# Editing a minibinder against the flagellar protein FlgN

The starting design was a 92-residue, three-helix minibinder set against a mostly helical surface of FlgN from Saccharospirillaceae. Nothing was assayed: every structure and every effect on binding is a model's prediction.

Target sequence: MQWSDEYEKALEQHLSELLSLGRQMLAALMEEYDALYQREPPSTEVIAQKATLAQKLATTQDAYVAHIKELGDTDLRAALEAQAPRLIPLLDDTKSMLQQCDRHNQINGRLLTRTHLKNQLFGRLLKSHLPEPTYSRGGQMTENSGATLGKA

Starting binder: DRRRRERRERAERLLRRAEELEKAIDVLIEAAERTDDPEVARALERIIEELEKRIDELIDEADDAGGPDGFPYIIRRLLYANARRIARLRRQ

In silico complex, binder last:
């Protein structure tokens, strides 16, 4: 079945919007990374921008999925190759950009988590002013397989 | 076809499992915040790191399984992780 020009253009618009939002998200993630790497809190503006972009990405994704469900069981990439091959680079660029965002978001989250835990430990040591923190005899976190948390 | 629906259903199961591991990470972060033993806190941090790697694997597998449905699993992860990051920043 041949795609209409209208269907092709709408698909292109959804992908272009996802790519544009992804680029904005990556820029915000890099700004966040720079602050966290220098052990500074990210600005409230960056935090709010990330939240807004994530919501816009989710909304645009919902529209995109609703649009491509008209393909039924047809694979999107195969349909693009047959009907609109010029959109394949756009699809690949969008996927690559969102994957970069995901990777950087996880890097930033891990950096934030580790900095937060170090600050908590340092604060407790400062408050004690004592030579030794209390060590729990039952501090064994591992029992058999339970401590390694189950596999997926 | 039916195989595409089955791959989508598998991808959604993988995503739900990743979300459960994210909830487990939240519990472990709270435990690490409560302990006064720095060695216990570091051990919990390593477990968190291993769970994060497992989540990455589940998301990658879900994207492979769900291929034709766009990017729903990556975008859901961005939305969910961002909310949790904001909550952690507010506790500072």
């Amino acid at each position: 079945m041949q795609w209409s020009d209208e269907y092709e253009k709408a698909l292109e618009q959804h992908l272009s919007e996802l790519l544009s939002l992804g680029r904005q998200m990556l820029a915000a993630l890099m700004e966040e990374y720079d602050a966290l790497y220098q052990r500074e809190p990210p600005s409230t503006e960056v935090i709010a921008q990330k939240a807004t972009l994530a919501q816009k990405l989710a909304t645009t994704q919902d529209a995109y999925v609703a649009h491509i469900k008209e393909l039924g069981d047809t694979d999107l990439r195969a349909a693009l190759e047959a009907q609109a091959p010029r959109l394949i680079p756009l699809l690949d660029d969008t996927k690559s950009m969102l994957q970069q965002c995901d990777r950087h978001n996880q890097i930033n989250g891990r950096l934030l988590t580790r900095t937060h835990l170090k600050n908590q430990l340092f604060g407790r040591l400062l408050k004690s002013h004592l030579p030794e923190p209390t060590y729990s005899r039952g501090g064994q976190m591992t029992e058999n397989s339970g401590a390694t948390l189950g596999k997926a | 076809d039916r195989r595409r629906r089955e791959r989508r259903e598998r991808a959604e199961r993988l995503l739900r499992r990743a979300e459960e591991l994210e909830k487990a990470i939240d519990v472990l972060i709270e435990a690490a915040e409560r302990t006064d033993d720095p060695e216990v806190a570091r051990a919990l941090e390593r477990i968190i790191e291993e769970l994060e790697k497992r989540i990455d694997e589940l998301i990658d597998e879900a994207d492979d399984a769900g291929g034709p449905d766009g990017f729903p699993y990556i975008i859901r992860r961005l939305l969910y992780a961002n909310a949790r990051r904001i909550a952690r920043l507010r506790r500072q």

The binder's third helix supplied much of the interface, laying Ile74, Ile75, Leu78, Leu79, Ile86 and Leu89 along the target. In the preceding loop, Phe71 nestled among target Tyr64, Leu91 and Leu98. The first two helices met the target stretch from Arg110 to Arg124. Each design below was compared with its parent, the best design up to that point, and edited positions always belong to the binder.

## Ala41→Ile

Ala41, in helix 2, rested against target Leu121. In our computational screen, Ala41→Ile was predicted to strengthen binding greatly. Isoleucine kept the same partner, and its larger hydrocarbon side chain probably covered that leucine better than a methyl group could. This design became the parent.

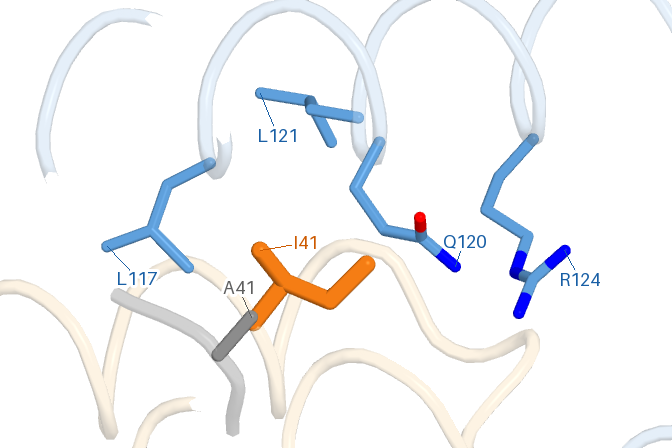
Ala41→Ile, with the old side chain in gray, the new one in orange, and target Leu117, Gln120, Leu121 and Arg124 in blue. In every panel, a dashed line is a polar contact in that particular model; the text goes by what most predictions agree on, which may be fewer bonds.

## Glu33→Tyr/Glu52→Val/Arg77→His/Leu79→Gln

Glu33 hydrogen-bonded to target His116, Glu52 and Arg77 formed salt bridges with target Arg114 and Asp102 respectively, and Leu79 covered target Ala54 and Ala58. Honestly, this mutant looked like a large step backward in the predictions. It could not be placed reliably on the target. Losing charge pairs while making a hydrophobic contact polar may have been too much, but no single edit could be blamed.

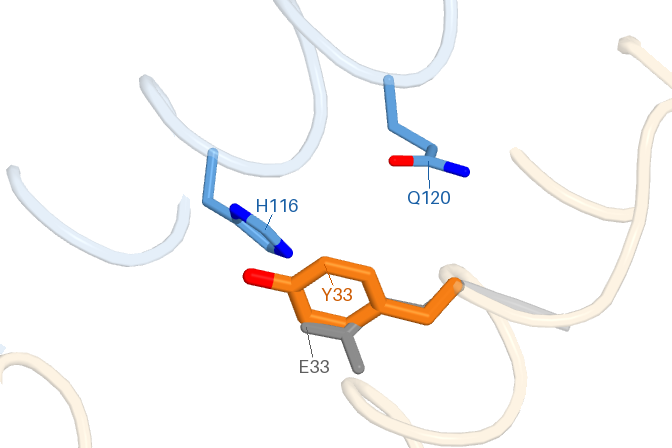
Glu33→Tyr, overlaid on the parent's pose, near target His116 and Gln120.

## Asn82→Asp

Asn82, in helix 3, lay against target Lys50. Carrying Asn82→Asp, the binder was severely impaired in predicted binding relative to the parent. Aspartate gained a salt bridge to Lys50, while binder Arg85 and Arg88 lost contacts with target Asn108 and Gly109. Stripping water from a carboxylate is costly, and the new ion pair may not have repaid that cost.

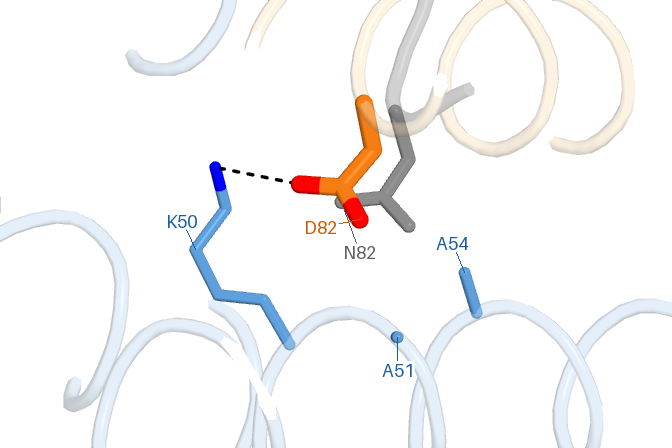
Asn82→Asp beside target Lys50, Ala51 and Ala54.

## Leu79→Ile

Leu79 spanned target Ala54 and Ala58 from helix 3. Leu79→Ile left predicted affinity about as it was. Isoleucine touched only Ala58, but apparently offered an adequate hydrophobic surface. The parent was retained.

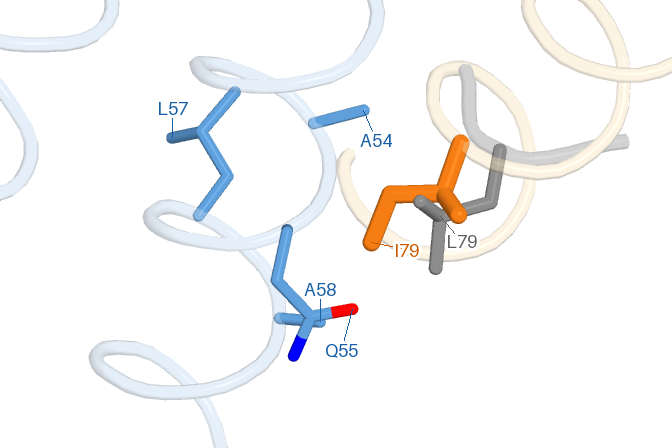
Leu79→Ile facing target Ala54, Leu57 and Ala58.

## Arg34→Ala

Arg34, at the end of helix 1, had no lasting contact with the target. The prediction for Arg34→Ala was roughly affinity-neutral. Alanine found no partner either, suggesting that this side chain contributed little. The edit was not kept.

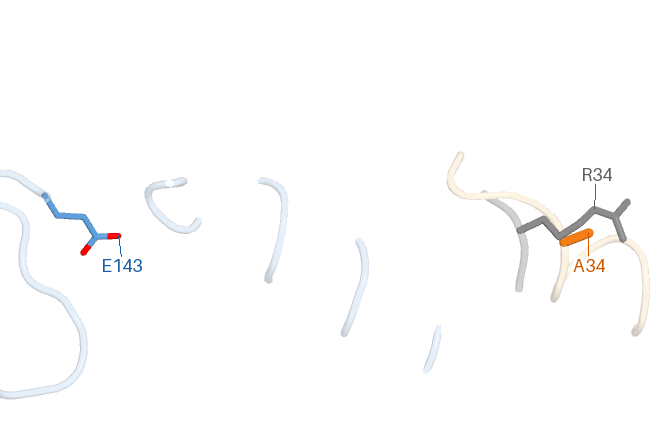
Arg34→Ala, shown with target Glu143.

## Arg4→Tyr/Glu49→Lys/Pro68→Glu/Leu89→Ile

Arg4 and Pro68 only grazed the target segment from Asp73 to Arg77. Glu49 formed a salt bridge with target Arg114, and Leu89 touched target Pro42, Ile47 and Leu112. Together, the edits were predicted to strengthen binding.

Tyr4 settled against target Asp75, Glu68 brushed target Lys95, and Ile89 retained target Pro42 and Ile47. Lys49 put a positive charge beside target Arg114, ordinarily a liability. These contacts did not clearly explain the gain or single out an edit. All four were carried forward.

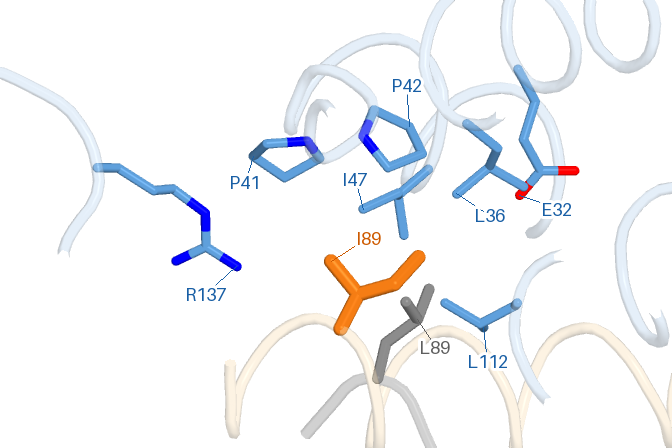
Leu89→Ile among target Glu32, Pro42, Ile47 and Leu112.

## Ile86→Ser

Ile86, late in helix 3, leaned on target Ile47. Honestly, the modelled Ile86→Ser mutant looked like a wash. Serine scarcely reached target Ile47 and Leu112, so the original hydrophobic contact was probably dispensable. The parent kept its isoleucine.

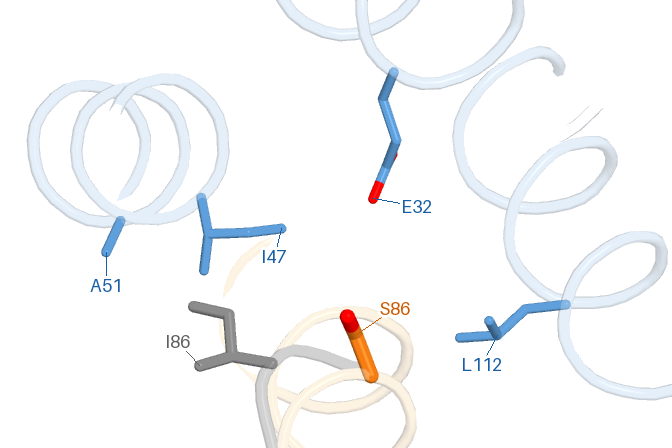
Ile86→Ser near target Ile47, Ala51 and Leu112.

## Ile29→Tyr

Ile29, in helix 1, sat against target Thr113. With Ile29→Tyr, predicted binding fell far below the parent's. Tyrosine touched target Thr113, His116 and Leu117 and hydrogen-bonded to the histidine, but binder Ile41 lost target Leu121. The bulky ring may have won its own contacts by disturbing the fit nearby.

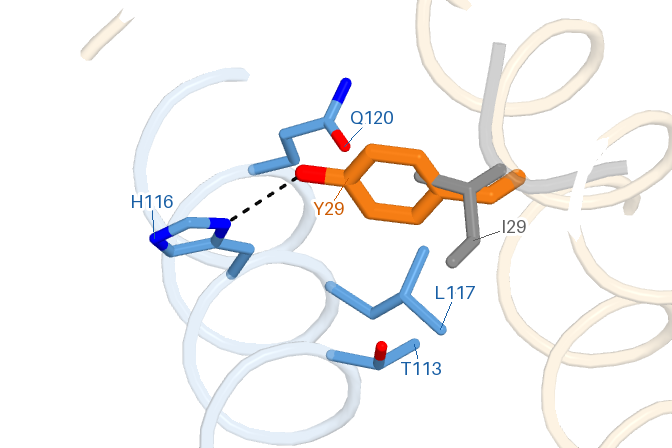
Ile29→Tyr beside target Thr113, His116, Leu117 and Gln120.

## Ile29→Arg

The parent still had Ile29 on target Thr113. Ile29→Arg sharply weakened computed affinity. Arginine preserved that contact and added a hydrogen bond to the threonine, so lost contacts were not the explanation. As with tyrosine, a longer, more polar side chain probably suited the space less well than compact isoleucine.

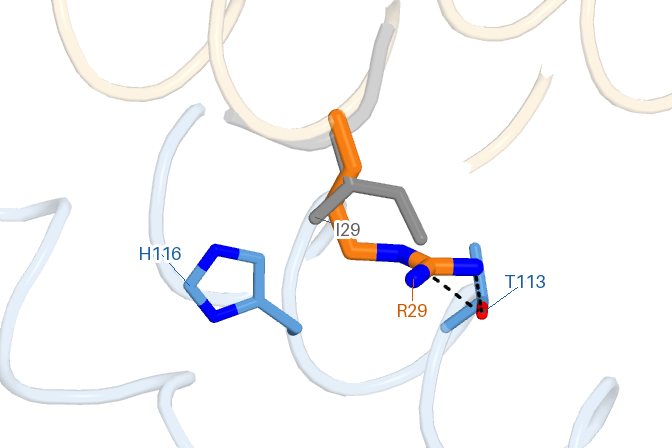
Ile29→Arg next to target Thr113 and His116.

## Ile29→Phe/Ile89→Val

Ile29 touched target Thr113, while Ile89, near the end of helix 3, touched target Pro42 and Ile47. The pair was predicted to be affinity-reducing. Phe29 additionally reached target His116, Val89 traded its partners for target Leu112, and binder Asn82 let go of target Lys50. Excess bulk at position 29 would fit the earlier results, although the valine could also have contributed.

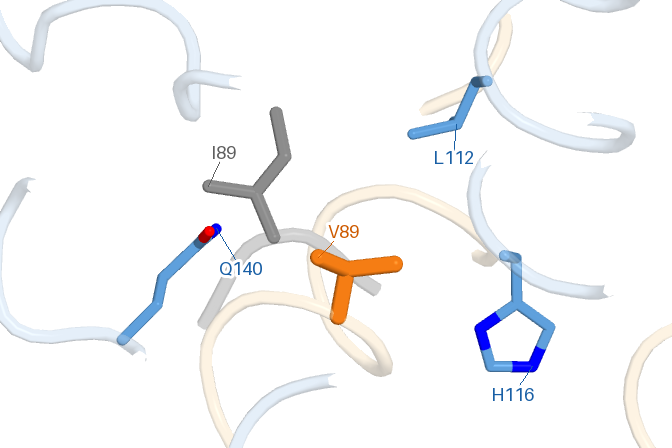
Ile89→Val near target Leu112 and His116, with the parent overlaid on the new pose.

## Leu78→Pro

Leu78, within helix 3, pressed against target Cys101 and Asn105. In our computational screen, Leu78→Pro was predicted to weaken binding drastically. No dependable bound arrangement emerged. Proline lacks the backbone NH needed for helical hydrogen bonding, so it probably distorted the main binding helix as well as removing leucine's contacts.

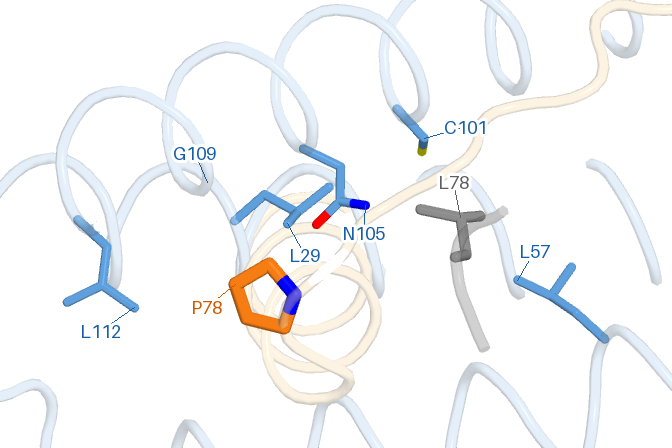
Leu78→Pro, superimposed on the parent's pose, near target Leu57, Cys101 and Asn105.

## Ile75→Val/Arg85→Asn

In helix 3, Ile75 contacted target Leu57, Ala58 and Gln61, and Arg85 lay on target Gly109. This double mutant looked like a major improvement in the predictions.

Val75 kept only Gln61, while Asn85 hydrogen-bonded to the backbone of target Asn105 and touched target Leu112. In the binder's loop, Asp69 gained a salt bridge to target Arg77, and Phe71 a backbone hydrogen bond to target Gln61. Smaller side chains may have let the helix and loop seat better, though neither edit was tested alone. Both passed into the new parent.

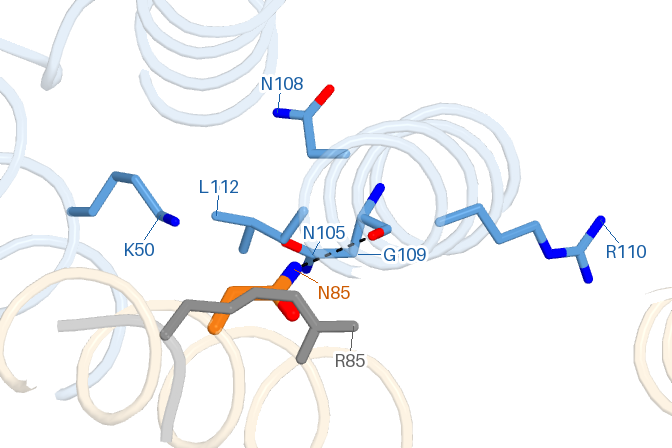
Arg85→Asn among target Lys50, Asn105, Gly109 and Leu112.

## Glu33→Ala/Ile41→His/Leu79→Gln/Arg88→Glu

Glu33 hydrogen-bonded to target His116, Ile41 covered target Leu121, Leu79 met target Ala54 and Ala58, and Arg88 hydrogen-bonded to target Thr113 and the Gly109 backbone. Carrying these edits, the binder was heavily impaired in modelled binding.

Ala33 had no stable partner, His41 made only glancing contacts, Gln79 kept just target Ala58, and Glu88 just target Leu112. Hydrogen bonds and hydrophobic packing eroded together, which probably explained the loss without revealing each edit's share.

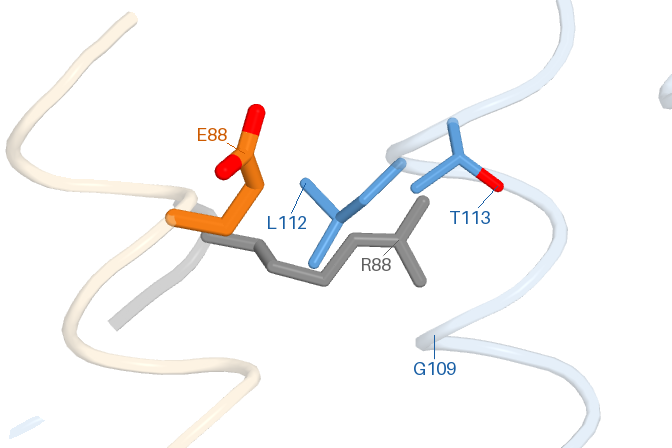
Arg88→Glu beside target Gly109, Leu112 and Thr113.

## Tyr4→Lys/Glu45→Lys/Leu79→Ala/Asn82→Leu

Tyr4 touched target Asp75, Glu45 touched target Leu117, Leu79 covered target Ala54 and Ala58, and Asn82 hydrogen-bonded to target Lys50. The combination greatly weakened predicted affinity.

Both new lysines kept the old partners, and Lys4 added hydrogen bonds to the target backbone. Ala79, however, fell out of contact, and Leu82 left Lys50 for target Met25 and Asn105. The helix 3 losses were plausible causes, though not isolated ones.

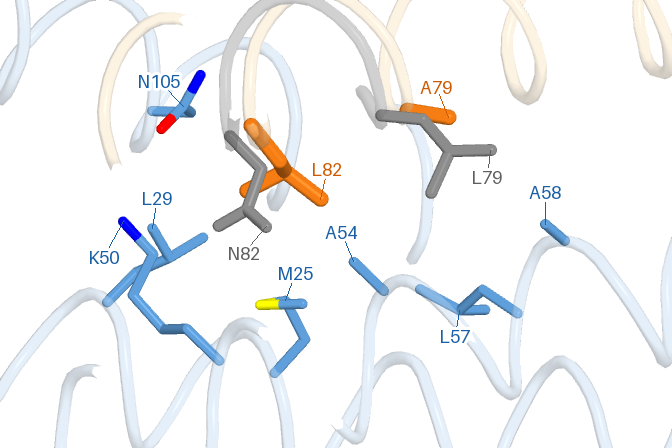
Asn82→Leu and Leu79→Ala with target Met25, Lys50, Ala54, Ala58 and Asn105.

## Ile41→Trp

Ile41 lay against target Leu121. The prediction for Ile41→Trp was affinity-reducing. Tryptophan kept Leu121, reached target Leu117 and hydrogen-bonded to target Gln120, but binder Glu33 lost target His116, and binder Asp36 no longer rested on target Arg124. The site seemed to reward more bulk than alanine only until neighboring contacts were displaced.

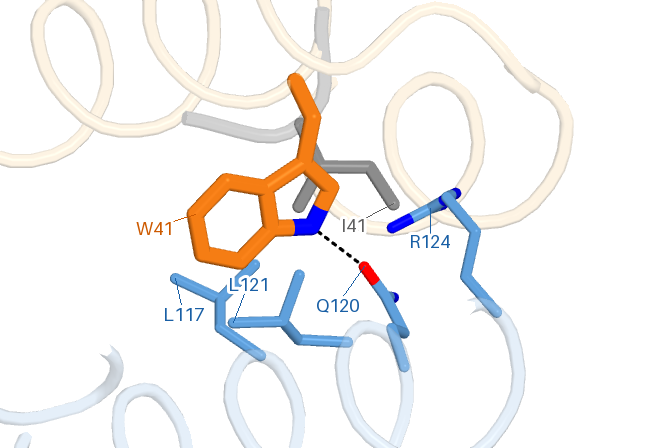
Ile41→Trp against target Leu117, Gln120, Leu121 and Arg124.

## Glu45→Asp

Glu45, in helix 2, rested on target Leu117. Glu45→Asp was predicted to leave binding essentially unchanged. The shorter acid retained Leu117 and formed a salt bridge with target Arg114, which perhaps added little in competition with water. The edit was not adopted.

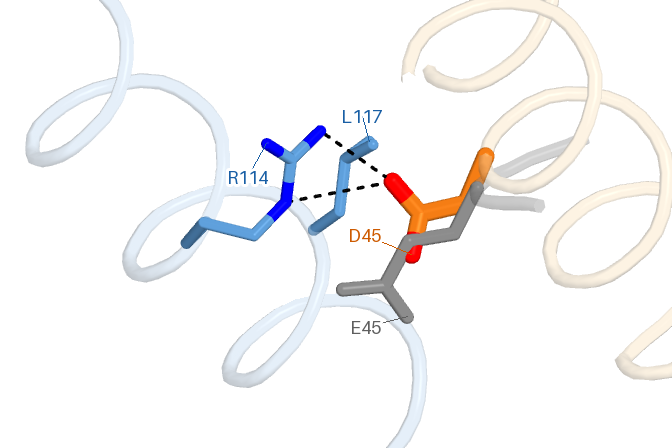
Glu45→Asp near target Arg114 and Leu117.

## The final design

The best design was the one produced by Ile75→Val/Arg85→Asn, and it was predicted to bind far better than the start. In all, it carried Arg4→Tyr/Ala41→Ile/Glu49→Lys/Pro68→Glu/Ile75→Val/Arg85→Asn/Leu89→Ile.

Final binder: DRRYRERRERAERLLRRAEELEKAIDVLIEAAERTDDPEVIRALERIIKELEKRIDELIDEADDAGGEDGFPYIVRRLLYANARNIARIRRQ

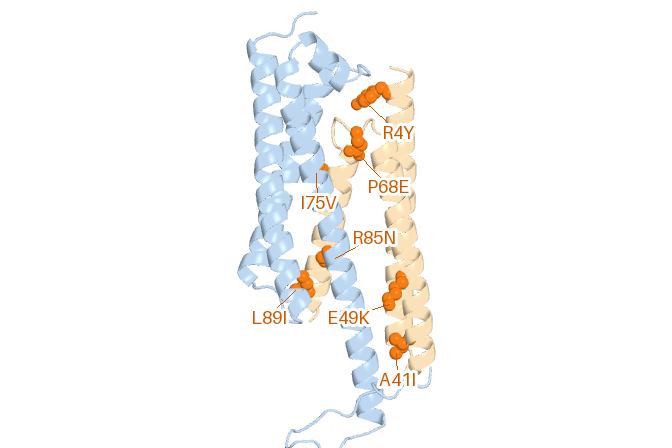
The final complex, with the target in pale blue, the binder in pale orange and side chains that differ from the start as orange spheres.

## What FlgN wants from a binder

The predictions favored an unbroken third helix with a hydrophobic face of Ile74, Val75, Leu78 and Ile89, with leucine or isoleucine at 79, preceded by Phe71 among the target's leucines and Tyr64. Along that helix they favored neutral amides at binder positions 82 and 85, facing target Lys50 and Asn105, although Asn85 was only tested together with Val75.

On the other helices, medium-sized hydrophobic side chains fared best: isoleucine at 29 against target Thr113, and at 41 against target Leu121. The best design also preserved the polar contacts of binder Glu33, Glu52, Arg77 and Arg88, whose individual worth remained untested. Positions 34, 45 and 86 tolerated the single edits tried.

The predictions argued against proline at 78, aspartate at 82, oversized side chains at 29 or 41, and removing several established contacts at once. An extra hydrogen bond or salt bridge did not by itself raise predicted affinity, and had to be weighed against the fit of the surrounding interface.